Antibody substitutions against a DUF1573 protein

The target is a DUF1573 domain-containing protein from Bacteroidales. Its site consists mostly of strands, with some adjoining loop residues, and offers a mix of aromatic, aliphatic and charged side chains.

Target sequence: MKKQIILLVTLLLTLSLNAGSGKAKITFDSPRYDFGYIQESKGNVTHAFEFTNSGNAPLIIIDTRSTCGCTASHFTKEPIAPKGKGKIVVNFNPEGRPGTFRKEVKVYTNASKAAVKLIIEGVVVPKKQ

Starting antibody Fv: VH: QVQLQESGPGLVKPSETLSLTCTVSGFSPSDYAVHWVRQAPGKGLEWLGVIIFSEYTEYNTPFTSRLTISVDTSKNQFSLKLSSVTAADTAVYYCARYRLSEKDHWGQGTLVTVSS VL: EIVLTQSPDFQSVTPKEKVTITCRASQSVSELLHWYQQKPDQSPKLLIKHADELESGIPSRFSGSGSGTDFTLTINSLEAEDAATYYCQQTLQIQFTFGQGTKLEIK

The predicted pose of the binder on its target:
Amino acid sequence: MKKQIILLVTLLLTLSLNAGSGKAKITFDSPRYDFGYIQESKGNVTHAFEFTNSGNAPLIIIDTRSTCGCTASHFTKEPIAPKGKGKIVVNFNPEGRPGTFRKEVKVYTNASKAAVKLIIEGVVVPKKQ
Amino acid sequence: QVQLQESGPGLVKPSETLSLTCTVSGFSPSDYAVHWVRQAPGKGLEWLGVIIFSEYTEYNTPFTSRLTISVDTSKNQFSLKLSSVTAADTAVYYCARYRLSEKDHWGQGTLVTVSS
Amino acid sequence: EIVLTQSPDFQSVTPKEKVTITCRASQSVSELLHWYQQKPDQSPKLLIKHADELESGIPSRFSGSGSGTDFTLTINSLEAEDAATYYCQQTLQIQFTFGQGTKLEIK
Repeated sequence: MKKQIILLVTLLLTLSLNAGSGKAKITFDSPRYDFGYIQESKGNVTHAFEFTNSGNAPLIIIDTRSTCGCTASHFTKEPIAPKGKGKIVVNFNPEGRPGTFRKEVKVYTNASKAAVKLIIEGVVVPKKQ
Repeated sequence: QVQLQESGPGLVKPSETLSLTCTVSGFSPSDYAVHWVRQAPGKGLEWLGVIIFSEYTEYNTPFTSRLTISVDTSKNQFSLKLSSVTAADTAVYYCARYRLSEKDHWGQGTLVTVSS
Repeated sequence: EIVLTQSPDFQSVTPKEKVTITCRASQSVSELLHWYQQKPDQSPKLLIKHADELESGIPSRFSGSGSGTDFTLTINSLEAEDAATYYCQQTLQIQFTFGQGTKLEIK
């Protein structure tokens, strides 16, 4: 009798805690921007790449990287809630760079291991002499 | 529809000035670069020069003393003038529109023969 | 000035064969290298932009590859209509340059 009572207490509900199993997802309106023709003498140009967290978990922008010191970026630091919006602001310095440019900015997020690539492009018209 | 069409005299005498017009439609001349390229019979493509923003010009080095590229935005016309021509300037002359993120467009070309 | 050197200058080819044309730049042009086809008495026609981007309406047998200084145009299964002269072009600088051309003829 006592062993049966002890065995009857062993019913355990195993709860599979899958709360928060969602994934962040970054979706850019347009991952490419053409500045067109810009004058070398008129200073830096800037574009904001707008994005939405199209996933169902918070999105975090970890870092941005570019291949050229002529390109700087600034991004939303706060976590972006699902359906929330953010931006990557890219600044390009045309000084000393006449001709065509295509510069890549890699965006690292918690949404995937692979970086998302953004491209700025245009043509720098040389200084007049 | 983007279109470019070259026109000019077809025959020019040595030592005279070759004058060509490129008439454009379907885009604003002030928003694009328009390039001039020529091709001597049986030879390759030779870049001559460009006008950008209807203002900035740049010429291929051998031509800097003889070549003028200009635009009349009110007529949608680009012009090429090449002075002091010789038989070596006999070629098909093209104008072409360029913008980095768009496909380029070429005129059909016009043959200019330099002959006495 | 950026000089583009194509190889070969001329090639006689058999239909259905794979054809490879190379373009070498005297300095890096990144991916700003483009390929044109020109048939007799016609203006040049853009095939591939930015080294490997196939232009709309161009058959998929054409492909491009490369970056920096070494670029390749490939015609995977040659058709008779592909007999033409092919040029590479760089647009990194305001002053464009073209390769000297590669003429393909059908055997």

Numbering runs sequentially along each chain, and antibody residues are marked heavy or light. Every structure and binding effect described here is inferred by computation, not measured. Each candidate is made from, and compared with, the reference, meaning the best design so far.

Candidate 1. Problem: How does the starting design respond to heavy S101Q in CDR-H3 together with light E55Q in CDR-L2? Solution: The candidate ranks worse. Heavy S101 lies against target D34 and hydrogen-bonds to it, whereas light E55 has no lasting contact with the target. The variant cannot be placed reliably, so its contacts are unknown. Glutamine may be too long for a spot where serine's short hydroxyl reaches the carboxylate, but the two substitutions are not separated. Neither is kept.

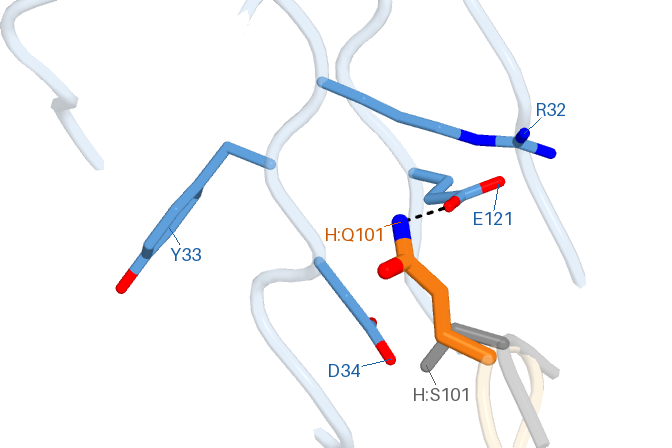
Heavy S101Q is shown near target R32, Y33, D34 and E121, with the old side chain gray, the new one orange and target residues blue. The close-ups each come from a single predicted structure, whose polar contacts are dashed; some don't hold up in repeat predictions, and the text doesn't count them.

Candidate 2. Problem: What follows from pairing heavy K103S in CDR-H3 with light L92K in CDR-L3? Solution: The predicted effect is negative. In the reference, heavy K103 has no consistent partner on the target, while the backbone of light L92 hydrogen-bonds to the backbone of target T100. No dependable arrangement emerges for the variant. Lysine has the same backbone groups as leucine, so any harm from it may be indirect, and removing the heavy-chain charge could also contribute. The reference stands.

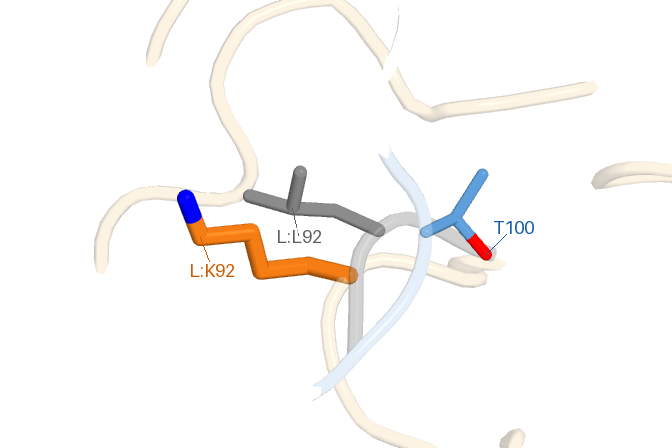
Light L92K is shown beside target T100.

Candidate 3. Problem: How does light L92Q, in CDR-L3, fare alone? Solution: It underperforms in silico and is dropped. The modelled complex is too uncertain to show whether the backbone bond to target T100 survives. Both candidates with a long, polar side chain here have fallen behind, which suggests that such residues may support this loop's shape less well than leucine.

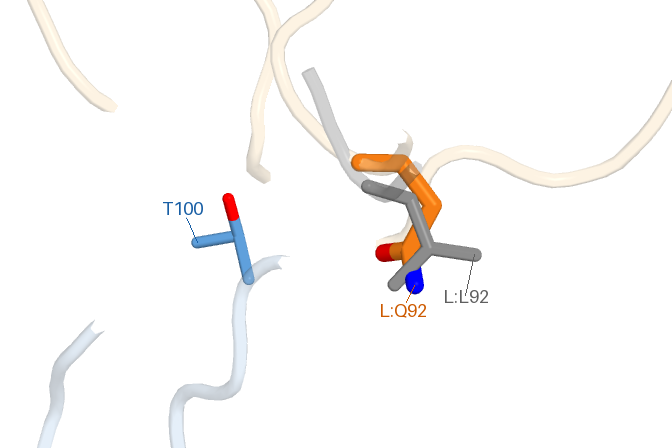
Light L92Q is shown beside target T100.

Candidate 4. Problem: What is the effect of heavy A33L in CDR-H1? Solution: The result is a poorer predicted binder. Heavy A33 rests against target Y37 and also forms a backbone hydrogen bond with it. With leucine, the antibody has no well-defined placement. A backbone this close to the tyrosine probably leaves little room for a larger, branched side chain. Alanine stays in the reference.

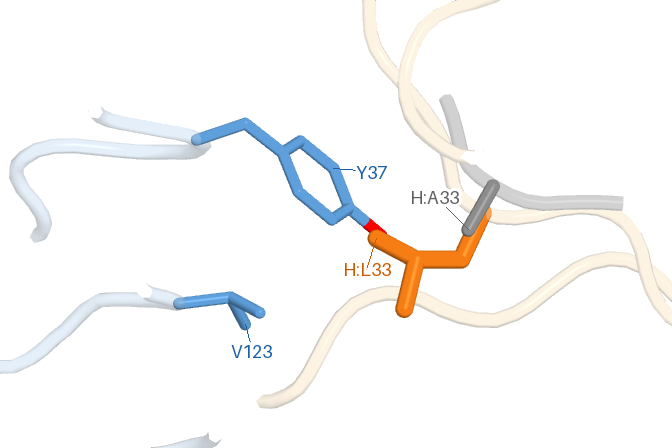
Heavy A33L, laid onto the earlier design's pose, is shown with target Y37 and V123.

Candidate 5. Problem: What is the effect of heavy A33G at the same position? Solution: This candidate ranks better. Glycine gives up alanine's packing against target Y37 but keeps the backbone hydrogen bond. Read alongside the leucine result, this suggests a tight space, where removing even a methyl group may let the tyrosine or the loop settle more comfortably. Heavy A33G enters the reference.

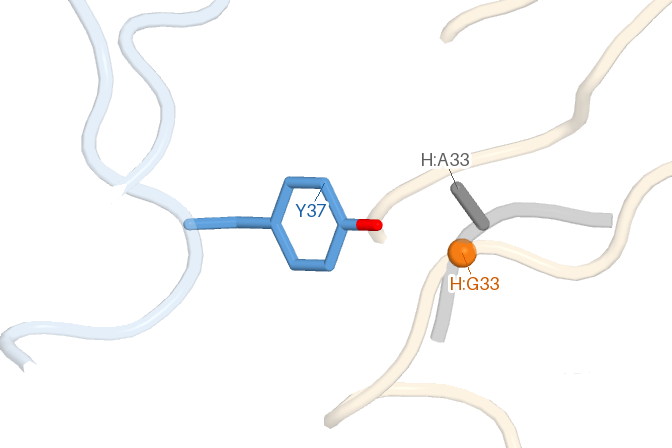
Heavy A33G is shown beside target Y37.

Candidate 6. Problem: Where does heavy H35D, in CDR-H1, leave the design? Solution: It is far inferior by the score. Heavy H35 only grazes target Y37, and the variant yields no trustworthy complex. So light a contact does not explain so large a drop. One possibility is that histidine supports the surrounding loops, while aspartate puts a charge in a sheltered spot. The substitution is discarded.

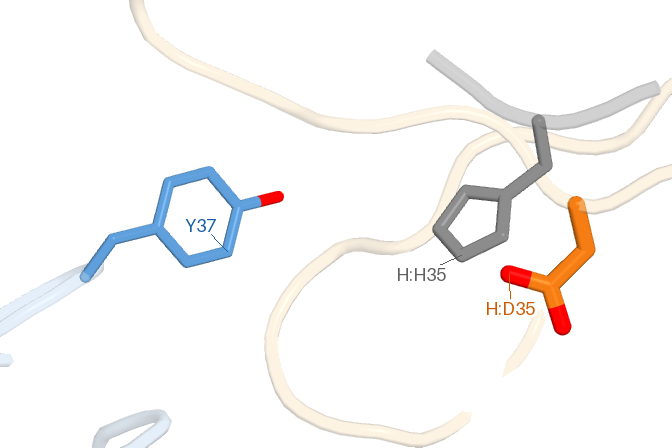
Heavy H35D is shown beside target Y37.

Candidate 7. Problem: How does light T91I, in CDR-L3, compare with the reference? Solution: It outperforms the reference in silico. Both residues hydrogen-bond to target T100 through the backbone, so threonine's hydroxyl is not needed for that bond. Nearby, light L32 regains a contact with target R102 that the starting design also has. Isoleucine keeps threonine's branching while adding nonpolar bulk, which may help position its neighbors. Light T91I is carried forward with heavy A33G.

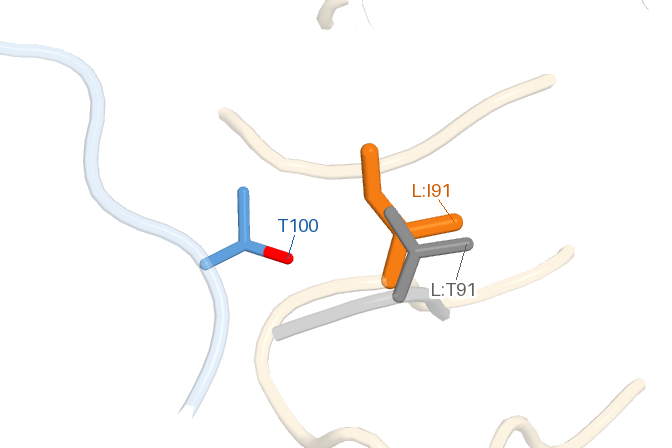
Light T91I is shown beside target T100.

Candidate 8. Problem: What happens with light L32D in CDR-L1? Solution: The predicted effect is strongly negative. Light L32 nestles against target T100 and R102. Aspartate could in principle pair with the arginine, but the variant has no reliable binding geometry. The likely lesson is that this position needs nonpolar surface against those side chains, and that a nearby positive charge is not enough to justify an acid. Leucine is retained.

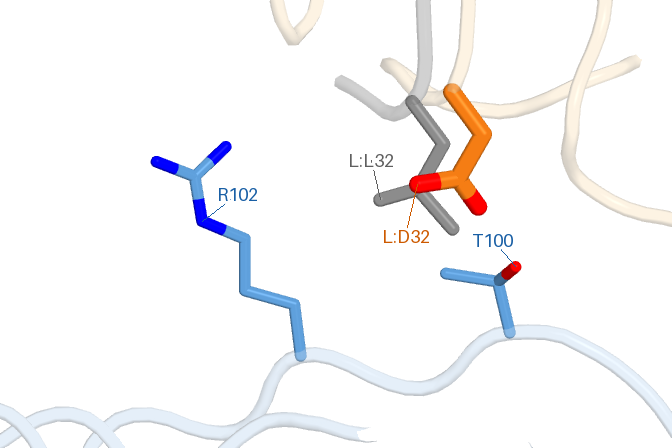
Light L32D is shown with target T100 and R102.

Candidate 9. Problem: What comes of combining heavy D31F in CDR-H1 with light E31D in CDR-L1? Solution: The candidate ranks about the same. At heavy 31, phenylalanine merely brushes target Y37, as aspartate does, so the added ring appears to find little to engage. At light 31, the shorter acid preserves the salt bridge to target R102. The reference is unchanged.

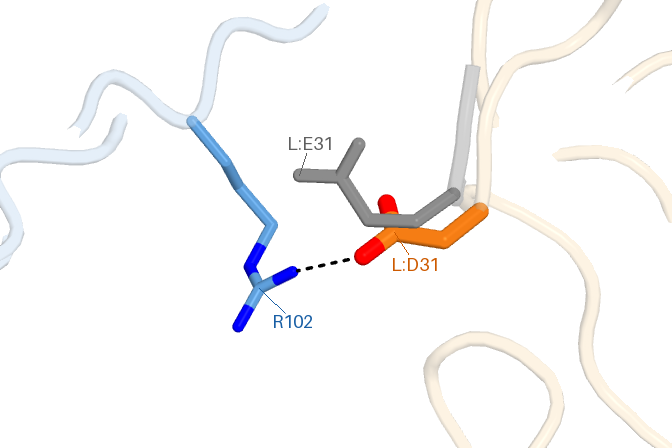
Light E31D is shown beside target R102.

Candidate 10. Problem: How do heavy Y32M in CDR-H1 and light L32S in CDR-L1 perform together? Solution: They give a poorer predicted binder. Methionine loses the faint contact of heavy Y32 with target Y37. Serine at light 32 no longer reaches target R102 and only skims T100. Elsewhere, heavy G33 and Y98 lose their backbone hydrogen bonds to target Y37, and heavy Y56 parts from target K128. Heavy H35 gains a hydrogen bond to target Y37 and heavy L100 meets target V123, apparently without compensating. The result fits a need for leucine's bulk at light 32, although either substitution could be responsible. Both are dropped.

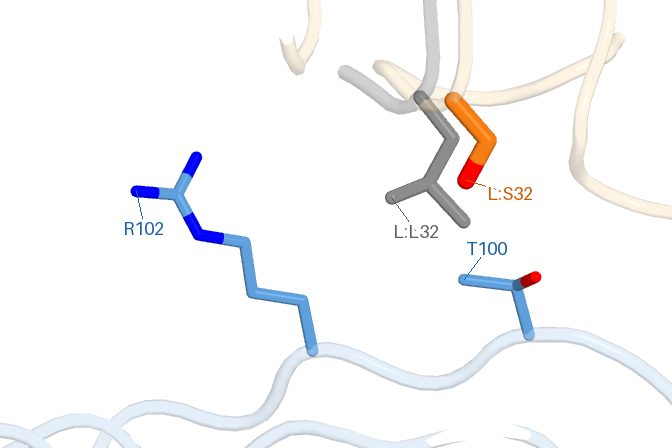
Light L32S is shown with target T100 and R102.

Candidate 11. Problem: What does light E31D, in CDR-L1, do by itself? Solution: The predicted effect is roughly neutral. Aspartate again holds the salt bridge to target R102, while heavy Y56 loses contact with target K128 at no evident cost. Arginine's long, flexible side chain can probably accommodate either length of acid. The reference keeps glutamate.

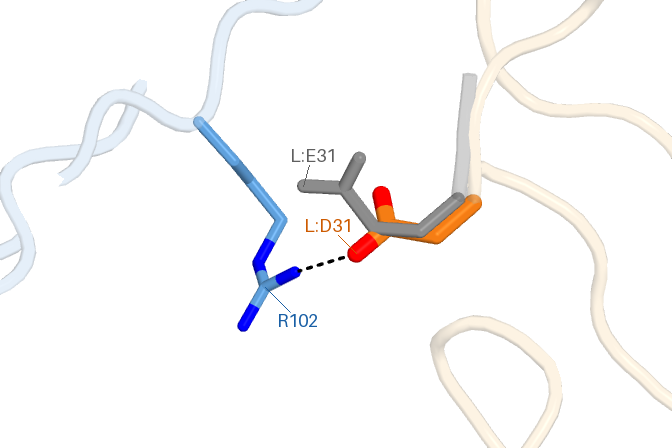
Light E31D is shown with target R102.

Candidate 12. Problem: How does heavy I52W, in CDR-H2, rank? Solution: It ranks far worse. Heavy I52 fits against target Y37 and V125, a nonpolar surface well suited to a compact aliphatic side chain. The tryptophan variant cannot be positioned with confidence. Its double ring plausibly overfills the space, echoing the crowding inferred for heavy A33L beside the same tyrosine. Isoleucine remains.

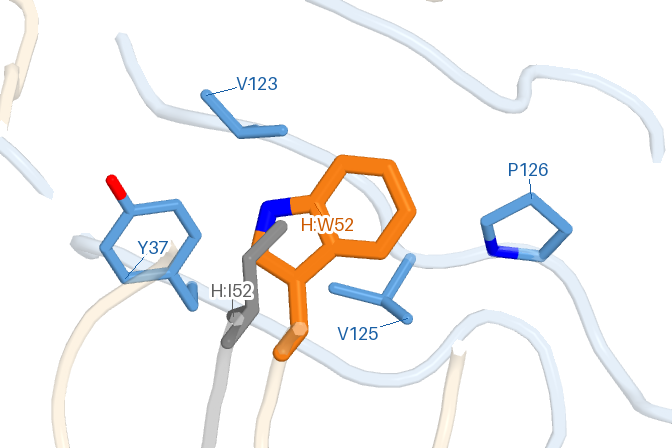
Heavy I52W is shown with target Y37, V123, V125 and P126.

Candidate 13. Problem: What results from heavy Y56Q in CDR-H2 plus light I91A in CDR-L3? Solution: The pair is inferior by the score. Heavy Y56 spans target V125, P126 and K128, and glutamine keeps the valine and lysine contacts but loses the proline. Light A91 still makes the backbone bond to target T100, while heavy G33 and Y98 lose theirs to target Y37. Aromatic rings often sit well against proline, and alanine removes bulk that may support CDR-L3, so either change could matter. Neither is adopted.

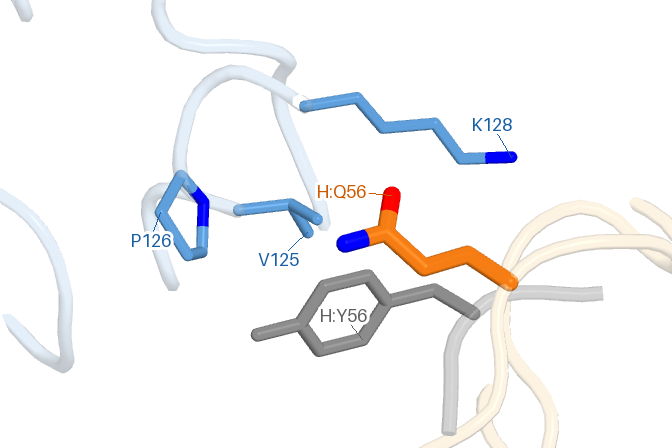
Heavy Y56Q is shown with target V125, P126 and K128.

Candidate 14. Problem: What results from heavy Y32D in CDR-H1 plus heavy F53L in CDR-H2? Solution: The pair is superior by the score. Heavy 32 remains in marginal contact with target Y37. Heavy F53 lies against target Y37, I38, Q39 and V125, of which leucine retains Y37 and Q39. The backbone bond from heavy G33 to target Y37 disappears, as does the salt bridge from heavy R99 to target D34. These losses do not explain the gain. Leucine may fit with less strain, but neither substitution can be credited alone. Both join the reference.

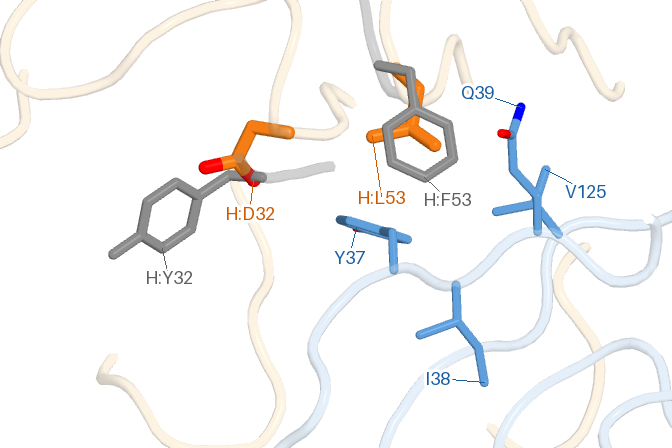
Heavy F53L and heavy Y32D are shown with target Y37, I38, Q39 and V125.

Candidate 15. Problem: How does the design respond to light L92T in CDR-L3? Solution: It performs about equally in silico. Threonine preserves the main-chain hydrogen bond to target T100. Polarity alone is therefore unlikely to explain the glutamine and lysine results, and a compact, branched shape may matter more, although those variants come from an earlier reference. Leucine stays.

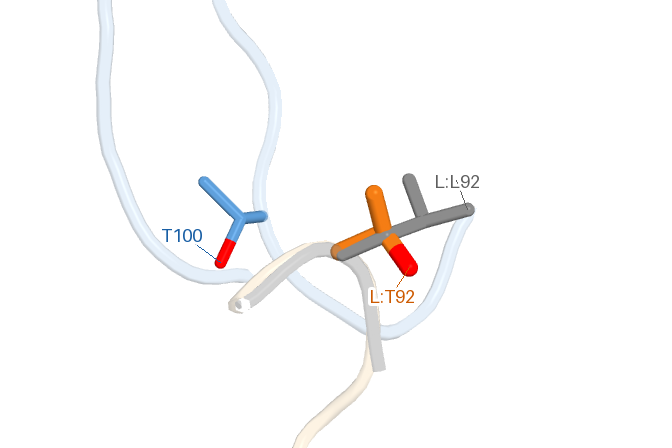
Light L92T is shown beside target T100.

The best design overall is candidate 14, which carries heavy Y32D, A33G and F53L with light T91I. It ranks far better than the start, and its predicted interface is moderately confident.

Final sequences: VH: QVQLQESGPGLVKPSETLSLTCTVSGFSPSDDGVHWVRQAPGKGLEWLGVIILSEYTEYNTPFTSRLTISVDTSKNQFSLKLSSVTAADTAVYYCARYRLSEKDHWGQGTLVTVSS VL: EIVLTQSPDFQSVTPKEKVTITCRASQSVSELLHWYQQKPDQSPKLLIKHADELESGIPSRFSGSGSGTDFTLTINSLEAEDAATYYCQQILQIQFTFGQGTKLEIK

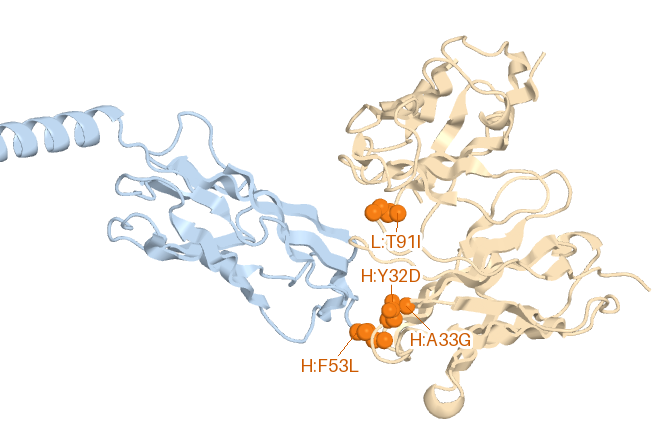
The whole final complex is shown with the target pale blue, the antibody pale orange and the side chains that differ from the start as orange spheres.

Around target Y37, the predictions favor a close fit without excess bulk: glycine at heavy 33, isoleucine at heavy 52 and a backbone hydrogen bond from heavy Y98. Leucine at heavy 53 is favored in company with aspartate at heavy 32. The modelled interface extends through the ring of heavy Y56 on target V125 and P126, heavy L100 on target T100 and E121 to V123, and light I94 on target G99 and P126. Hydrogen bonds link the small heavy S101 to target D34 and heavy E55 to target Q39.

Around target T100 and R102, the predictions favor leucine at light 32, either acid at light 31, isoleucine at light 91, and leucine or threonine at light 92, with the last two positions bonding through their backbones. Light E53 adds salt bridges to target R32 and R102. The predictions argue against large side chains at heavy 33 and 52, aspartate at heavy 35 or light 32, and glutamine at light 92. More tentatively, since the evidence comes from paired substitutions, they also disfavor lengthening heavy S101, shrinking light L32 and removing the ring of heavy Y56.